# Shaping an antibody against ferrous iron transport protein A

The target is ferrous iron transport protein A from Burkholderiales, and the binder is an antibody Fv.

Target sequence: MRPEVSVPVTLDDALLRQPLQVDGIDVTGAPPEWATWLSDIGFVPGERVMLLHRAAMGGDPLVARIGLSTFALRRAEAACIQVSVPAGA

Starting antibody: VH: QVHLVQSGSELKKPGASVKVSCKASGYTSTVPSIKWVRQAPGQGLEWMGWIDTDNGEPAYAQGFTGRFVFSLDTSVDTAFLEISSLKTEDTGIYYCATKVNTRGSGSSGSTLQLSVWGRGTLVTVSS VL: QSVLTQPPSASGTPGQSVNISCSGSSSNIGGDFVYWYQQLPGTAPKLLIYRSAKRASGVPDRFSGSKSDTSASLAISGLRSEDEADYYCATDDSITNAGLFGGGTKLTVL

Predicted starting complex, target first:
């Protein structure tokens, strides 16, 4: 696979309305407590996720669906969420 | 590898125009946007803005909303920077840069994770 | 005002360590990731650090980045003569919706 297809994508770089799954949380370079907070609101491995909205001009916030819930995230928070295309999607 | 190949040096007089090119090439030459950065002689790096490679929409930093135009020719994978009504203070090196390994558009537009840079184009404006 | 402030110069001797600071505000460093660039004389900038603390591909582990609150730091250990360069911090600014570079730090290795 080519790097741009096979490399784990973070949620902040996802295509809008693309069905994805959470692979994990990587808070390198971010406040460590974000790992617990993001996990607590539903961003856990295997959970379905979809980016619904981006601010114009690349600004904050992003809007994501995680499971049945919807949350607004900063780009830096979304960058901590690793995602991939679900098998059989 | 993605490579950005920029056009050669330009020597211009005040009032003229210049068009700098930035050609993307390589096995993974799909990029979400091209960013432009200026460096005046002996000075630091200055963010100019970017152009979305999917839809050709430019975004300009404050101070670059007038005489500076970003454009694309997707048939040859090339981005352009045009500067009209050149002034001596436009003298400098103009870089194009991008982030690779992204699948989204728009989200990378303002990012400063610029993993690939052109060598720069020196534009000299002298009377 | 949206400004990233770096010391204009820094110096060290081979084998020692140096830190280069970058001060900003809640609208930039405080809310977003910091990036560090090395610019060797006569060359294009090269990405060293992304996401405030991650090394770009091929960057030796003697380069490291950190941030706290509205400030960031680039640390270079085991200084070598080839580290003599200009170093820039960079981040997005939410007030201007644009990228922002620090003024740069010239590192001299004595």
């Amino acid at each position: 696979m080519r790097p741009e297809v096979s490399v784990p994508v973070t949620l902040d770089d996802a295509l809008l309305r693309q069905p994805l799954q959470v692979d994990g949380i990587d808070v390198t370079g971010a406040p460590p407590e974000w790992a617990t907070w993001l996990s607590d609101i539903g961003f856990v491995p295997g959970e379905r996720v979809m980016l619904l909205h981006r601010a114009a001009m690349g600004g904050d916030p992003l809007v994501a669906r995680i499971g049945l819930s919807t949350f607004a995230l900063r780009r830096a928070e979304a960058a901590c969420i690793q995602v991939s295309v679900p098998a059989g999607a | 590898q993605v490579h950005l190949v920029q056009s050669g040096s330009e020597l211009k007089k005040p009032g003229a125009s210049v068009k700098v090119s930035c050609k993307a090439s390589g096995y993974t030459s799909t990029v979400p946007s091209i960013k432009w950065v200026r460096q005046a002689p002996g000075q630091g790096l200055e963010w100019m803005g970017w152009i979305d490679t999917d839809n050709g929409e430019p975004a300009y930093a404050q101070g670059f909303t007038g005489r500076f135009v970003f454009s694309l020719d997707t048939s040859v994978d090339t981005a352009f920077l045009e500067i009209s009504s050149l002034k001596t203070e436009d003298t400098g090196i103009y870089y194009c840069a991008t982030k690779v390994n992204t699948r989204g558009s728009g989200s990378s537009g303002s990012t400063l994770q610029l993993s690939v840079w052109g060598r720069g184009t020196l534009v000299t404006v002298s009377s | 005002q949206s400004v990233l402030t770096q010391p204009p110069s820094a110096s060290g001797t081979p084998g020692q360590s140096v830190n280069i600071s970058c001060s900003g505000s809640s609208s930039n460093i405080g809310g977003d990731f910091v990036y560090w660039y090395q610019q060797l004389p006569g060359t294009a900038p090269k990405l060293l650090i992304y996401r405030s603390a991650k090394r770009a591909s091929g960057v030796p582990d003697r380069f490291s980045g950190s941030k706290s609150d509205t400030s960031a730091s680039l640390a270079i250990s085991g200084l070598r003569s080839e580290d003599e360069a200009d170093y820039y911090c960079a981040t997005d600014d939410s007030i201007t919706n644009a990228g922002l570079f620090g003024g740069g730090t010239k590192l001299t290795v004595l």

Numbering runs sequentially along each chain. Antibody residues are labeled VH or VL, and unlabeled residues belong to the target. All structures and binding effects are predictions and may be mistaken.

The site mixes charged side chains with small, nonpolar ones. At the start, VH Lys99 and VH Ser107 engage helical Asp13, while VH Trp50 and VH Ala59 rest against Met57. VL Asp32 and VL Asp92 pair with Arg75, and VL Phe33 covers Gly29, Ala30, Ala76 and Ala79. VL Arg51 and VL Lys54 hold the loop bearing Asp26 and Thr28.

## VH Arg103Leu + VL Asp92Leu

VH Arg103, in CDR-H3, grazes Val9, and VL Asp92, in CDR-L3, forms a salt bridge with Arg75. Are two leucines likely to make the antibody stickier?

Yes, likely stickier, and this becomes the running best. The pose shifts, VH Leu103 nestles against Val9, and VL Leu92 only brushes Arg75. Nonpolar packing may outweigh the lost salt bridge, though neither mutation is tested alone.

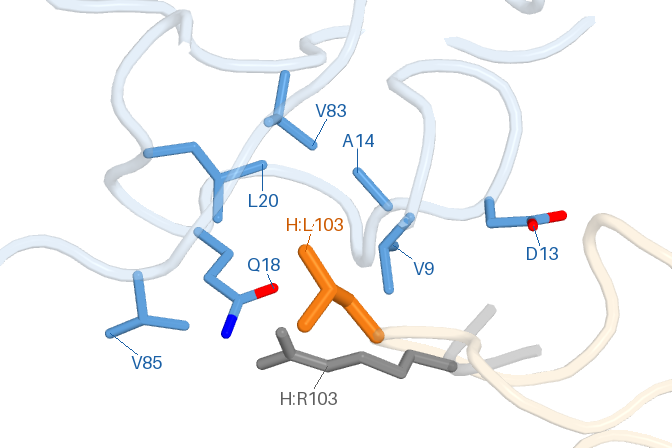
VH Arg103Leu near Val9, Gln18 and Leu20, with the old side chain gray, the new one orange and target residues blue. The close-ups each come from a single predicted structure, whose polar contacts are dashed; some don't hold up in repeat predictions, and the text doesn't count them.

## VH Thr30Leu + VH Thr102Pro + VL Asn97Phe

VH Thr30, in CDR-H1, has no lasting contact. VH Thr102 skims Val9, and VL Asn97 skims Ala56, Met57 and Gly59. Is this trio expected to enhance or reduce affinity?

It is expected to enhance it, and all three mutations carry forward. In a shifted pose, VH Pro102 presses on Val9 and VL Phe97 on Gly59, Asp60 and Arg75, while VH Leu30 stays unengaged. VH Asn101 gains a hydrogen bond to Asp13's backbone and VH Leu103 reaches Gln18, although VL Arg51 releases Thr28 and Cys80. The two rings plausibly supply a closer fit.

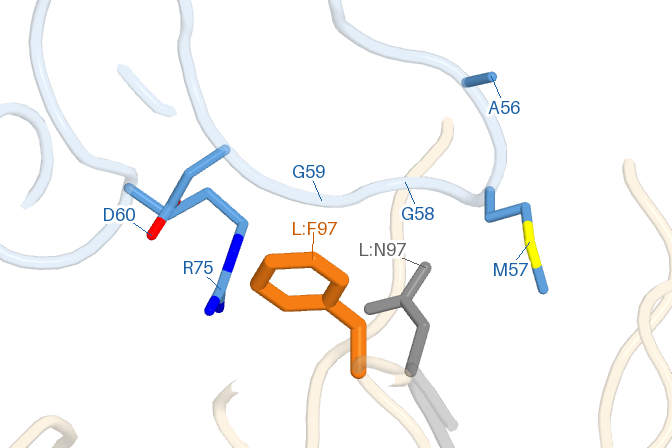
VL Asn97Phe beside Met57, Gly59, Asp60 and Arg75.

## VH Pro102Met + VH Ser105Glu + VH Ser110Asp

VH Pro102 sits on Val9, VH Ser105 has no regular partner, and VH Ser110 bonds backbone to backbone with Gly58. Is this variant predicted to bind better, worse or the same as the running best?

Far worse, in the prediction. No reliable pose emerges, so contacts cannot explain why. Losing proline's rigidity or adding negative charge could unsettle CDR-H3.

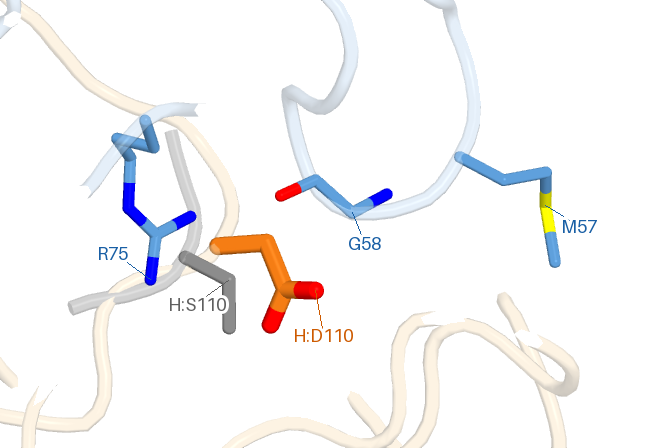
VH Ser110Asp with Met57, Gly58 and Arg75.

## VH Ser110Arg + VL Phe97Leu

VH Ser110 holds Gly58, and VL Phe97 lies across Gly59, Asp60 and Arg75. Do these mutations strengthen the modelled grip?

No, modelled binding weakens. VH Arg110 still bonds to Gly58 but brings positive charge near Arg75, and VL Leu97 only grazes Ala56, Met57 and Gly59. The VH Ser107 bond to Arg54 also goes. Repulsion and poorer packing may both contribute.

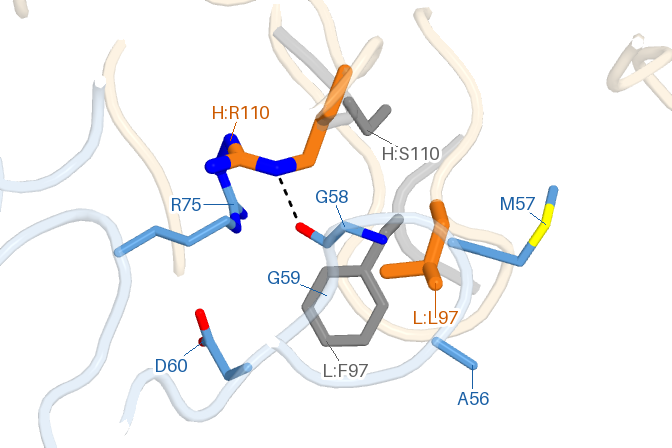
VH Ser110Arg + VL Phe97Leu around Gly58, Gly59, Asp60 and Arg75.

## VH Gly106Leu + VL Phe97Ile

VH Gly106 lightly touches Leu15, while VL Phe97 covers the Gly59 patch. Is this pair likely to make the antibody stickier?

No, likely far less sticky, with no trustworthy pose to inspect. Branched isoleucine may be a poor substitute for a flat ring, or the loop may need glycine's flexibility.

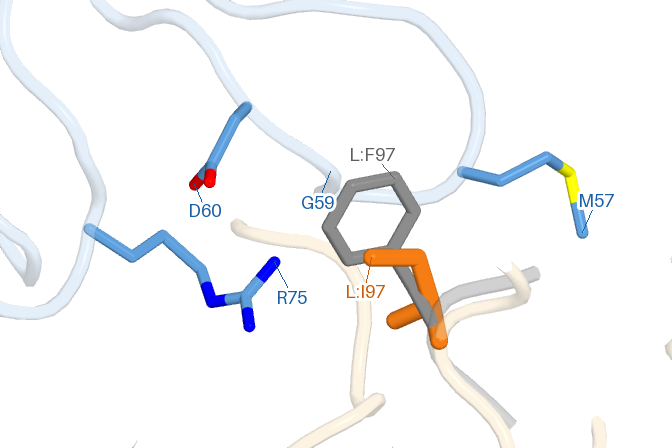
VL Phe97Ile near Gly59, Asp60 and Arg75.

## VH Leu103Ile + VH Gly109Tyr + VL Phe33Ile

VH Leu103 fits among Val9, Ala14, Gln18 and Leu20, and VH Gly109 brushes Gly58. VL Phe33, in CDR-L1, covers Gly29, Ala30, Ala76 and Ala79. Should we expect affinity to rise or fall?

Expected affinity falls sharply, and the placement becomes uncertain. Reshaping two packing residues while enlarging a glycine offers several possible causes that cannot be separated.

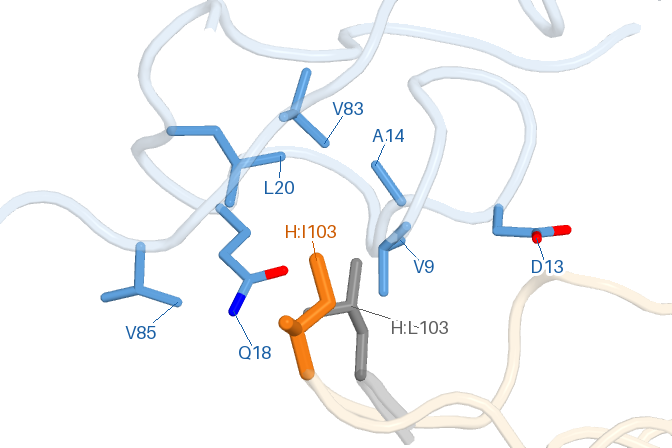
VH Leu103Ile among Val9, Ala14, Gln18 and Leu20.

## VH Asn101Lys + VH Ser107Lys

VH Asn101 bonds to Asp13's backbone, and VH Ser107 to the backbones of Asp13 and Ala14 and to Arg54. How is the double lysine variant predicted to compare with the running best?

It is predicted to bind far worse, and no dependable complex forms. Lysine might seem suited to the acidic helix, but these short-range bonds probably call for compact side chains, and Arg54 could repel it.

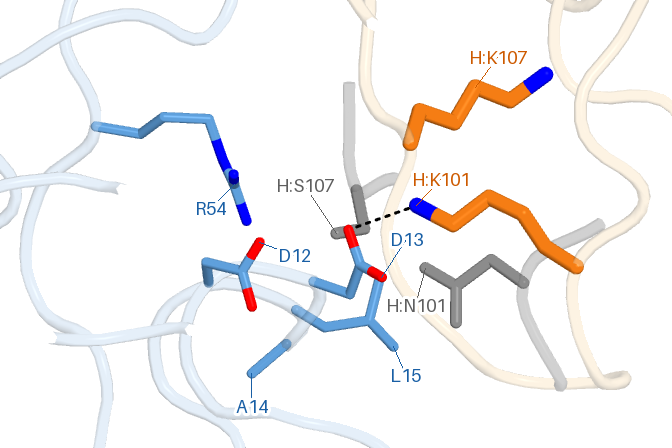
VH Asn101Lys + VH Ser107Lys near Asp12, Asp13 and Arg54.

## VL Arg51Leu + VL Phe97His

VL Arg51, in CDR-L2, bonds to the backbones of Asp26 and Ala79, and VL Phe97 spans Gly59, Asp60 and Arg75. Does this pair tighten the computed hold?

No, computed binding gets much weaker. VL Leu51 cannot donate side-chain hydrogen bonds and merely skims Thr28, Gly29 and Ala79. VL His97 settles on Met57 instead. CDR-H3 gains a bond to Gln18 but loses those to Arg54 and Gly58, suggesting that the disruption spreads.

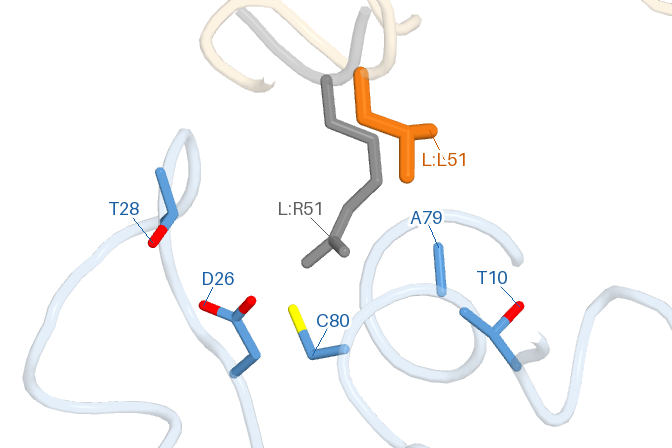
VL Arg51Leu beside Asp26, Thr28 and Ala79.

## VH Gly109Asp + VL Phe97Tyr

VH Gly109 just reaches Gly58, next to the patch under VL Phe97. Are an aspartate and a tyrosine likely to be stickier?

No, likely less sticky. VH Asp109 finds no stable partner, and VL Tyr97 retains only Gly59. CDR-H3 picks up Arg2 but lets go of Gln18, Arg54 and Gly58. The added hydroxyl or the unpaired charge may disturb the fit.

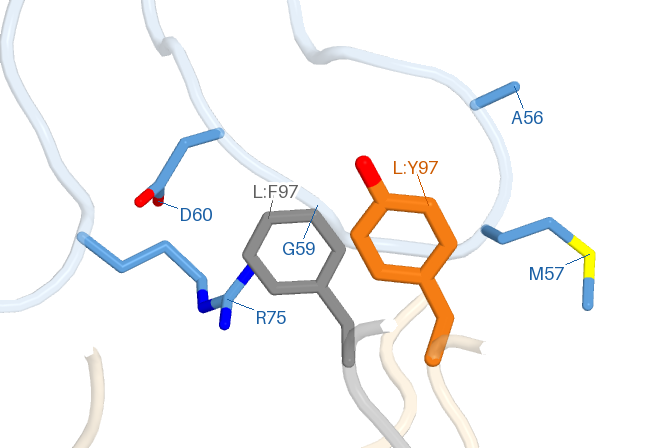
VL Phe97Tyr with Gly59, Asp60 and Arg75.

## VH Leu103Tyr + VL Asp32Tyr

VH Leu103 occupies the patch around Val9 and Leu20, and VL Asp32 forms a salt bridge with Arg75. Are two tyrosines expected to enhance or reduce affinity?

They are expected to reduce it greatly, leaving no convincing pose. Tyrosine may be too bulky for the leucine's place, and it cannot replace aspartate's charge.

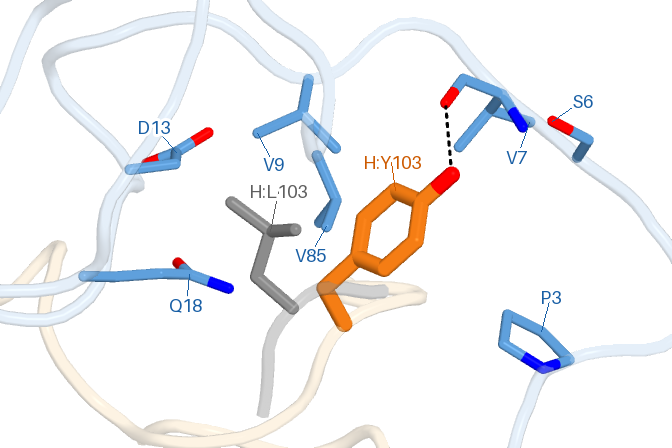
VH Leu103Tyr near Val7, Val9 and Gln18.

## VH Lys99Tyr + VH Ser107Gln

VH Lys99 pairs with Asp13, and VH Ser107 links Asp13, Ala14 and Arg54. Is predicted binding better, worse or the same with these mutations?

It is predicted to be far worse, and the pose is unresolved. Tyrosine necessarily gives up the salt bridge, while glutamine, like lysine earlier, may be too long for serine's place.

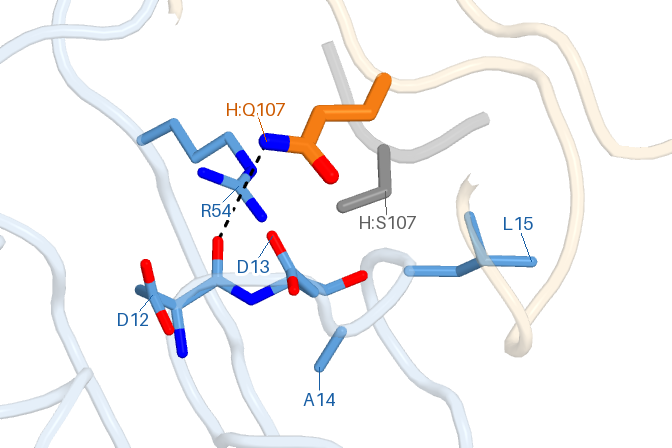
VH Ser107Gln beside Asp13, Ala14 and Arg54.

## VH Gly104Phe + VL Arg51Gln

VH Gly104 grazes Leu15, and VL Arg51 holds the backbones of Asp26 and Ala79. Does this design strengthen the modelled hold?

No, modelled binding weakens greatly. VH Phe104 packs widely, from Val9 through Asp13 to Leu20, but neighboring residues lose contacts with Asp13, Gln18 and Arg54. VL Gln51 makes no hydrogen bond. The new ring may crowd its neighbors, and glutamine may lack the reach or charge needed.

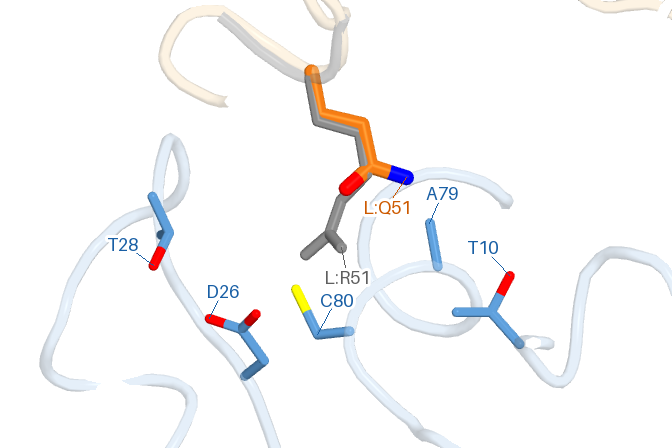
VL Arg51Gln near Asp26, Thr28 and Ala79.

## VH Pro102Leu + VH Leu103Ala

Both original residues rest on Val9, with VH Leu103 extending to Ala14, Gln18 and Leu20. Is this pair likely to add stickiness?

No, the antibody is likely far less sticky. The pose moves and both replacements merely brush Val7. VL Arg51 regains Thr28, but CDR-H3 bonds to Asp13's backbone and Gly58 disappear. Losing the Val9 packing probably unseats the loop.

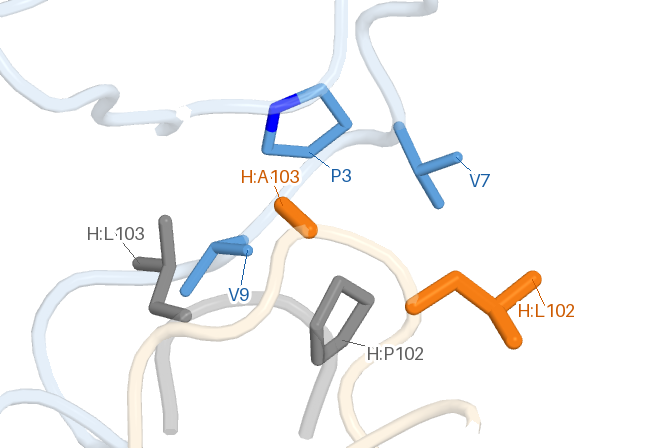
VH Pro102Leu + VH Leu103Ala near Pro3, Val7 and Val9, with the old binder laid onto the new pose.

## VL Gly31Asn + VL Leu92Met

VL Gly31 lightly touches Arg74, as VL Leu92 does Arg75. Which way is affinity expected to move?

It is expected to drop. VL Asn31 gains a hydrogen bond to Arg74, and VL Met92 still only skims Arg75. However, VL Phe97 leaves Asp60 and Arg75, and VH Ser110 trades Gly58 for Arg75. The new bonds apparently fail to repay those losses.

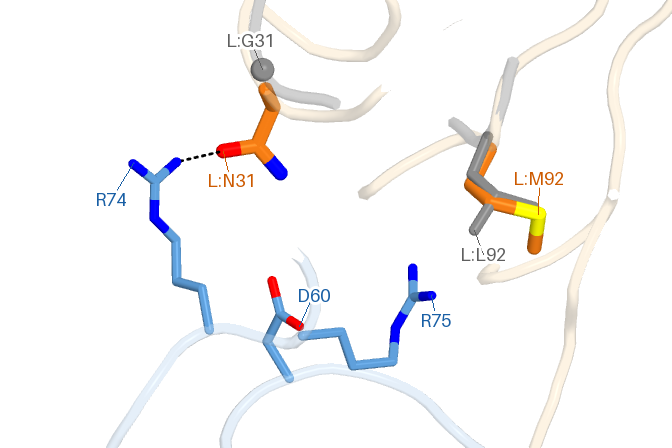
VL Gly31Asn + VL Leu92Met with Asp60, Arg74 and Arg75.

## VH Leu112Ile + VL Arg51Lys

VH Leu112 has no lasting target contact, while VL Arg51 bonds to the backbones of Asp26 and Ala79. Is this variant predicted to bind better, worse or the same?

Better, by prediction, so it becomes the running best. VL Lys51 keeps the Ala79 bond and exchanges Asp26 for Thr10, while VH Ile112 stays off the target. Lysine's compact charged tip may suit this spot, though an indirect effect of isoleucine remains possible.

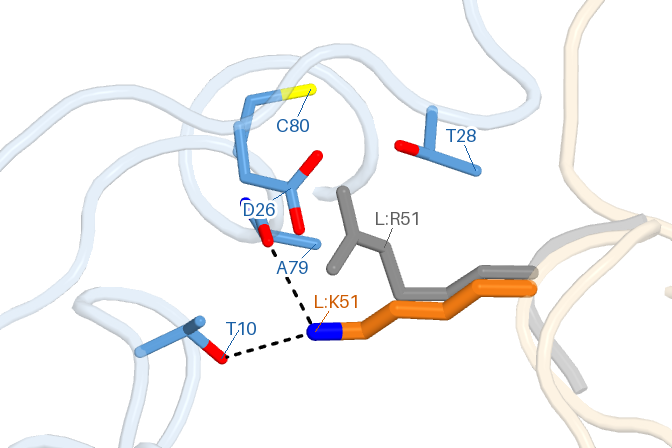
VL Arg51Lys among Thr10, Asp26 and Ala79.

## VL Lys51Arg + VL Leu92Asp + VL Phe97Asp

VL Lys51 bridges Thr10 and Ala79, VL Leu92 brushes Arg75, and VL Phe97 covers Gly59, Asp60 and Arg75. Do these mutations strengthen computed binding?

No, computed binding becomes much weaker. VL Arg51 keeps only Ala79, and neither aspartate engages the target. CDR-H3 gains backbone bonds to Arg54 and Arg75, but even the VL Asp32 salt bridge is lost. Clustered acids near Asp60 seem a poor replacement for packing.

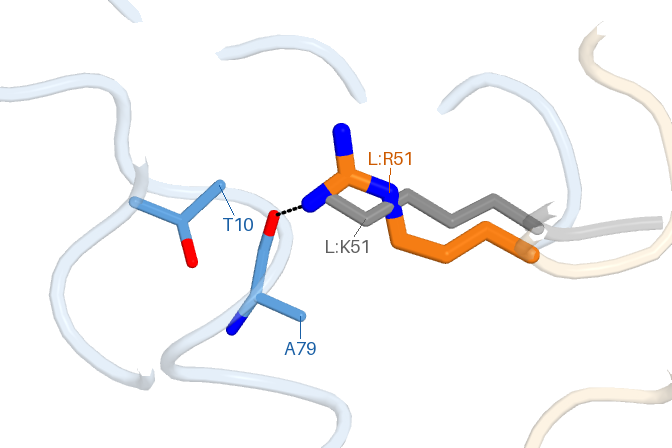
VL Lys51Arg beside Thr10 and Ala79.

## VH Val100Arg + VH Pro102Asn

VH Val100 grazes Glu4, and VH Pro102 presses on Val9. Is this pair likely to make the antibody stickier?

No, likely much less sticky. VH Arg100 forms no salt bridge with Glu4, and VH Asn102 hardly reaches Val9. VL Phe33 loses Ala79 and VL Lys51 loses Thr10. Proline's shape may matter, since every design replacing it fares poorly, though always alongside other mutations.

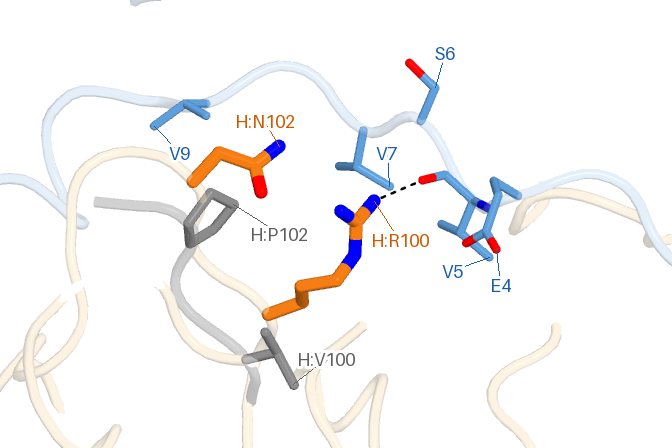
VH Val100Arg + VH Pro102Asn near Glu4, Val7 and Val9.

## VH Leu30Arg + VH Gly104Val

VH Leu30 makes no regular contact, and VH Gly104 skims Leu15. Is this design expected to enhance or reduce affinity?

It is expected to reduce it greatly. VH Arg30 remains unengaged, and VH Val104 only brushes Asp13 and Gln18. VH Leu103 loses Leu20 and VL Phe97 loses Arg75. As with phenylalanine, a side chain replacing this glycine may dislodge the adjacent leucine.

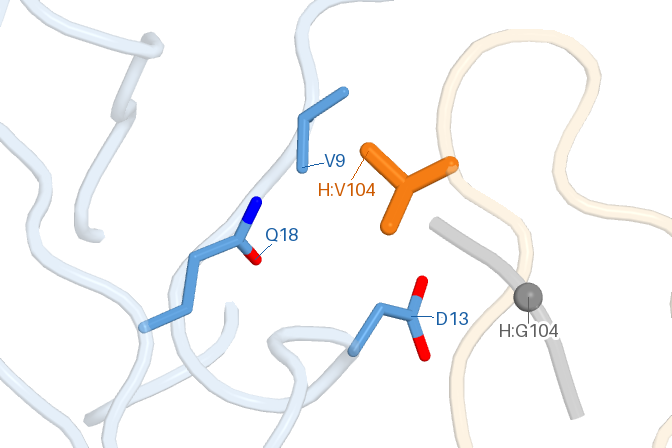
VH Gly104Val near Val9, Asp13 and Gln18, with the old binder laid onto the new pose.

## What this target wants

The best design overall carries VH Thr30Leu + Thr102Pro + Arg103Leu + Leu112Ile and VL Arg51Lys + Asp92Leu + Asn97Phe. It is predicted to bind far better than the start, with a confidently modelled interface.

Final antibody: VH: QVHLVQSGSELKKPGASVKVSCKASGYTSLVPSIKWVRQAPGQGLEWMGWIDTDNGEPAYAQGFTGRFVFSLDTSVDTAFLEISSLKTEDTGIYYCATKVNPLGSGSSGSTIQLSVWGRGTLVTVSS VL: QSVLTQPPSASGTPGQSVNISCSGSSSNIGGDFVYWYQQLPGTAPKLLIYKSAKRASGVPDRFSGSKSDTSASLAISGLRSEDEADYYCATLDSITFAGLFGGGTKLTVL

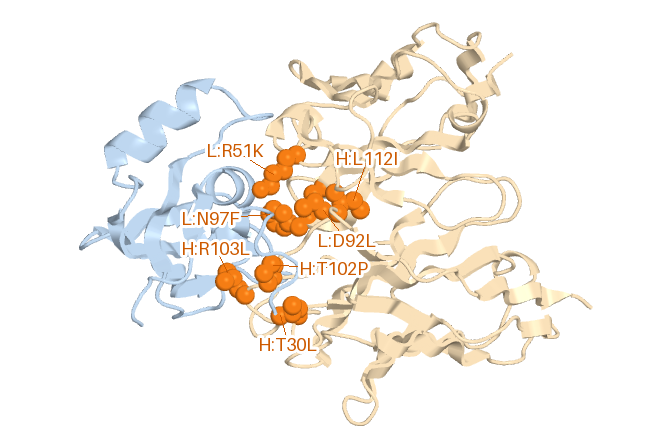
The final complex, target pale blue and binder pale orange, with side chains that differ from the start as orange spheres.

The predictions favor well-fitted nonpolar packing: VH Pro102 on Val9, VH Leu103 against Val9, Gln18 and Leu20, VL Phe33 over the Ala76 patch, and VL Phe97 across Gly59, Asp60 and Arg75. They favor charges with definite partners, namely VH Lys99 with Asp13, VL Asp32 with Arg75 and VL Lys54 with Asp26, plus VL Lys51 donating hydrogen bonds to Thr10 and Ala79. Compact polar residues suit the rest: VH Asn101 at Asp13's backbone, VH Ser107 at Arg54 and VH Ser110 at Gly58.

Because the mutations come in groups, individual preferences remain inferences. Still, the predictions argue against enlarging the CDR-H3 glycines, lengthening its polar contacts, replacing the packing rings, putting a neutral residue at VL 51, or adding charge simply because an opposite charge lies nearby.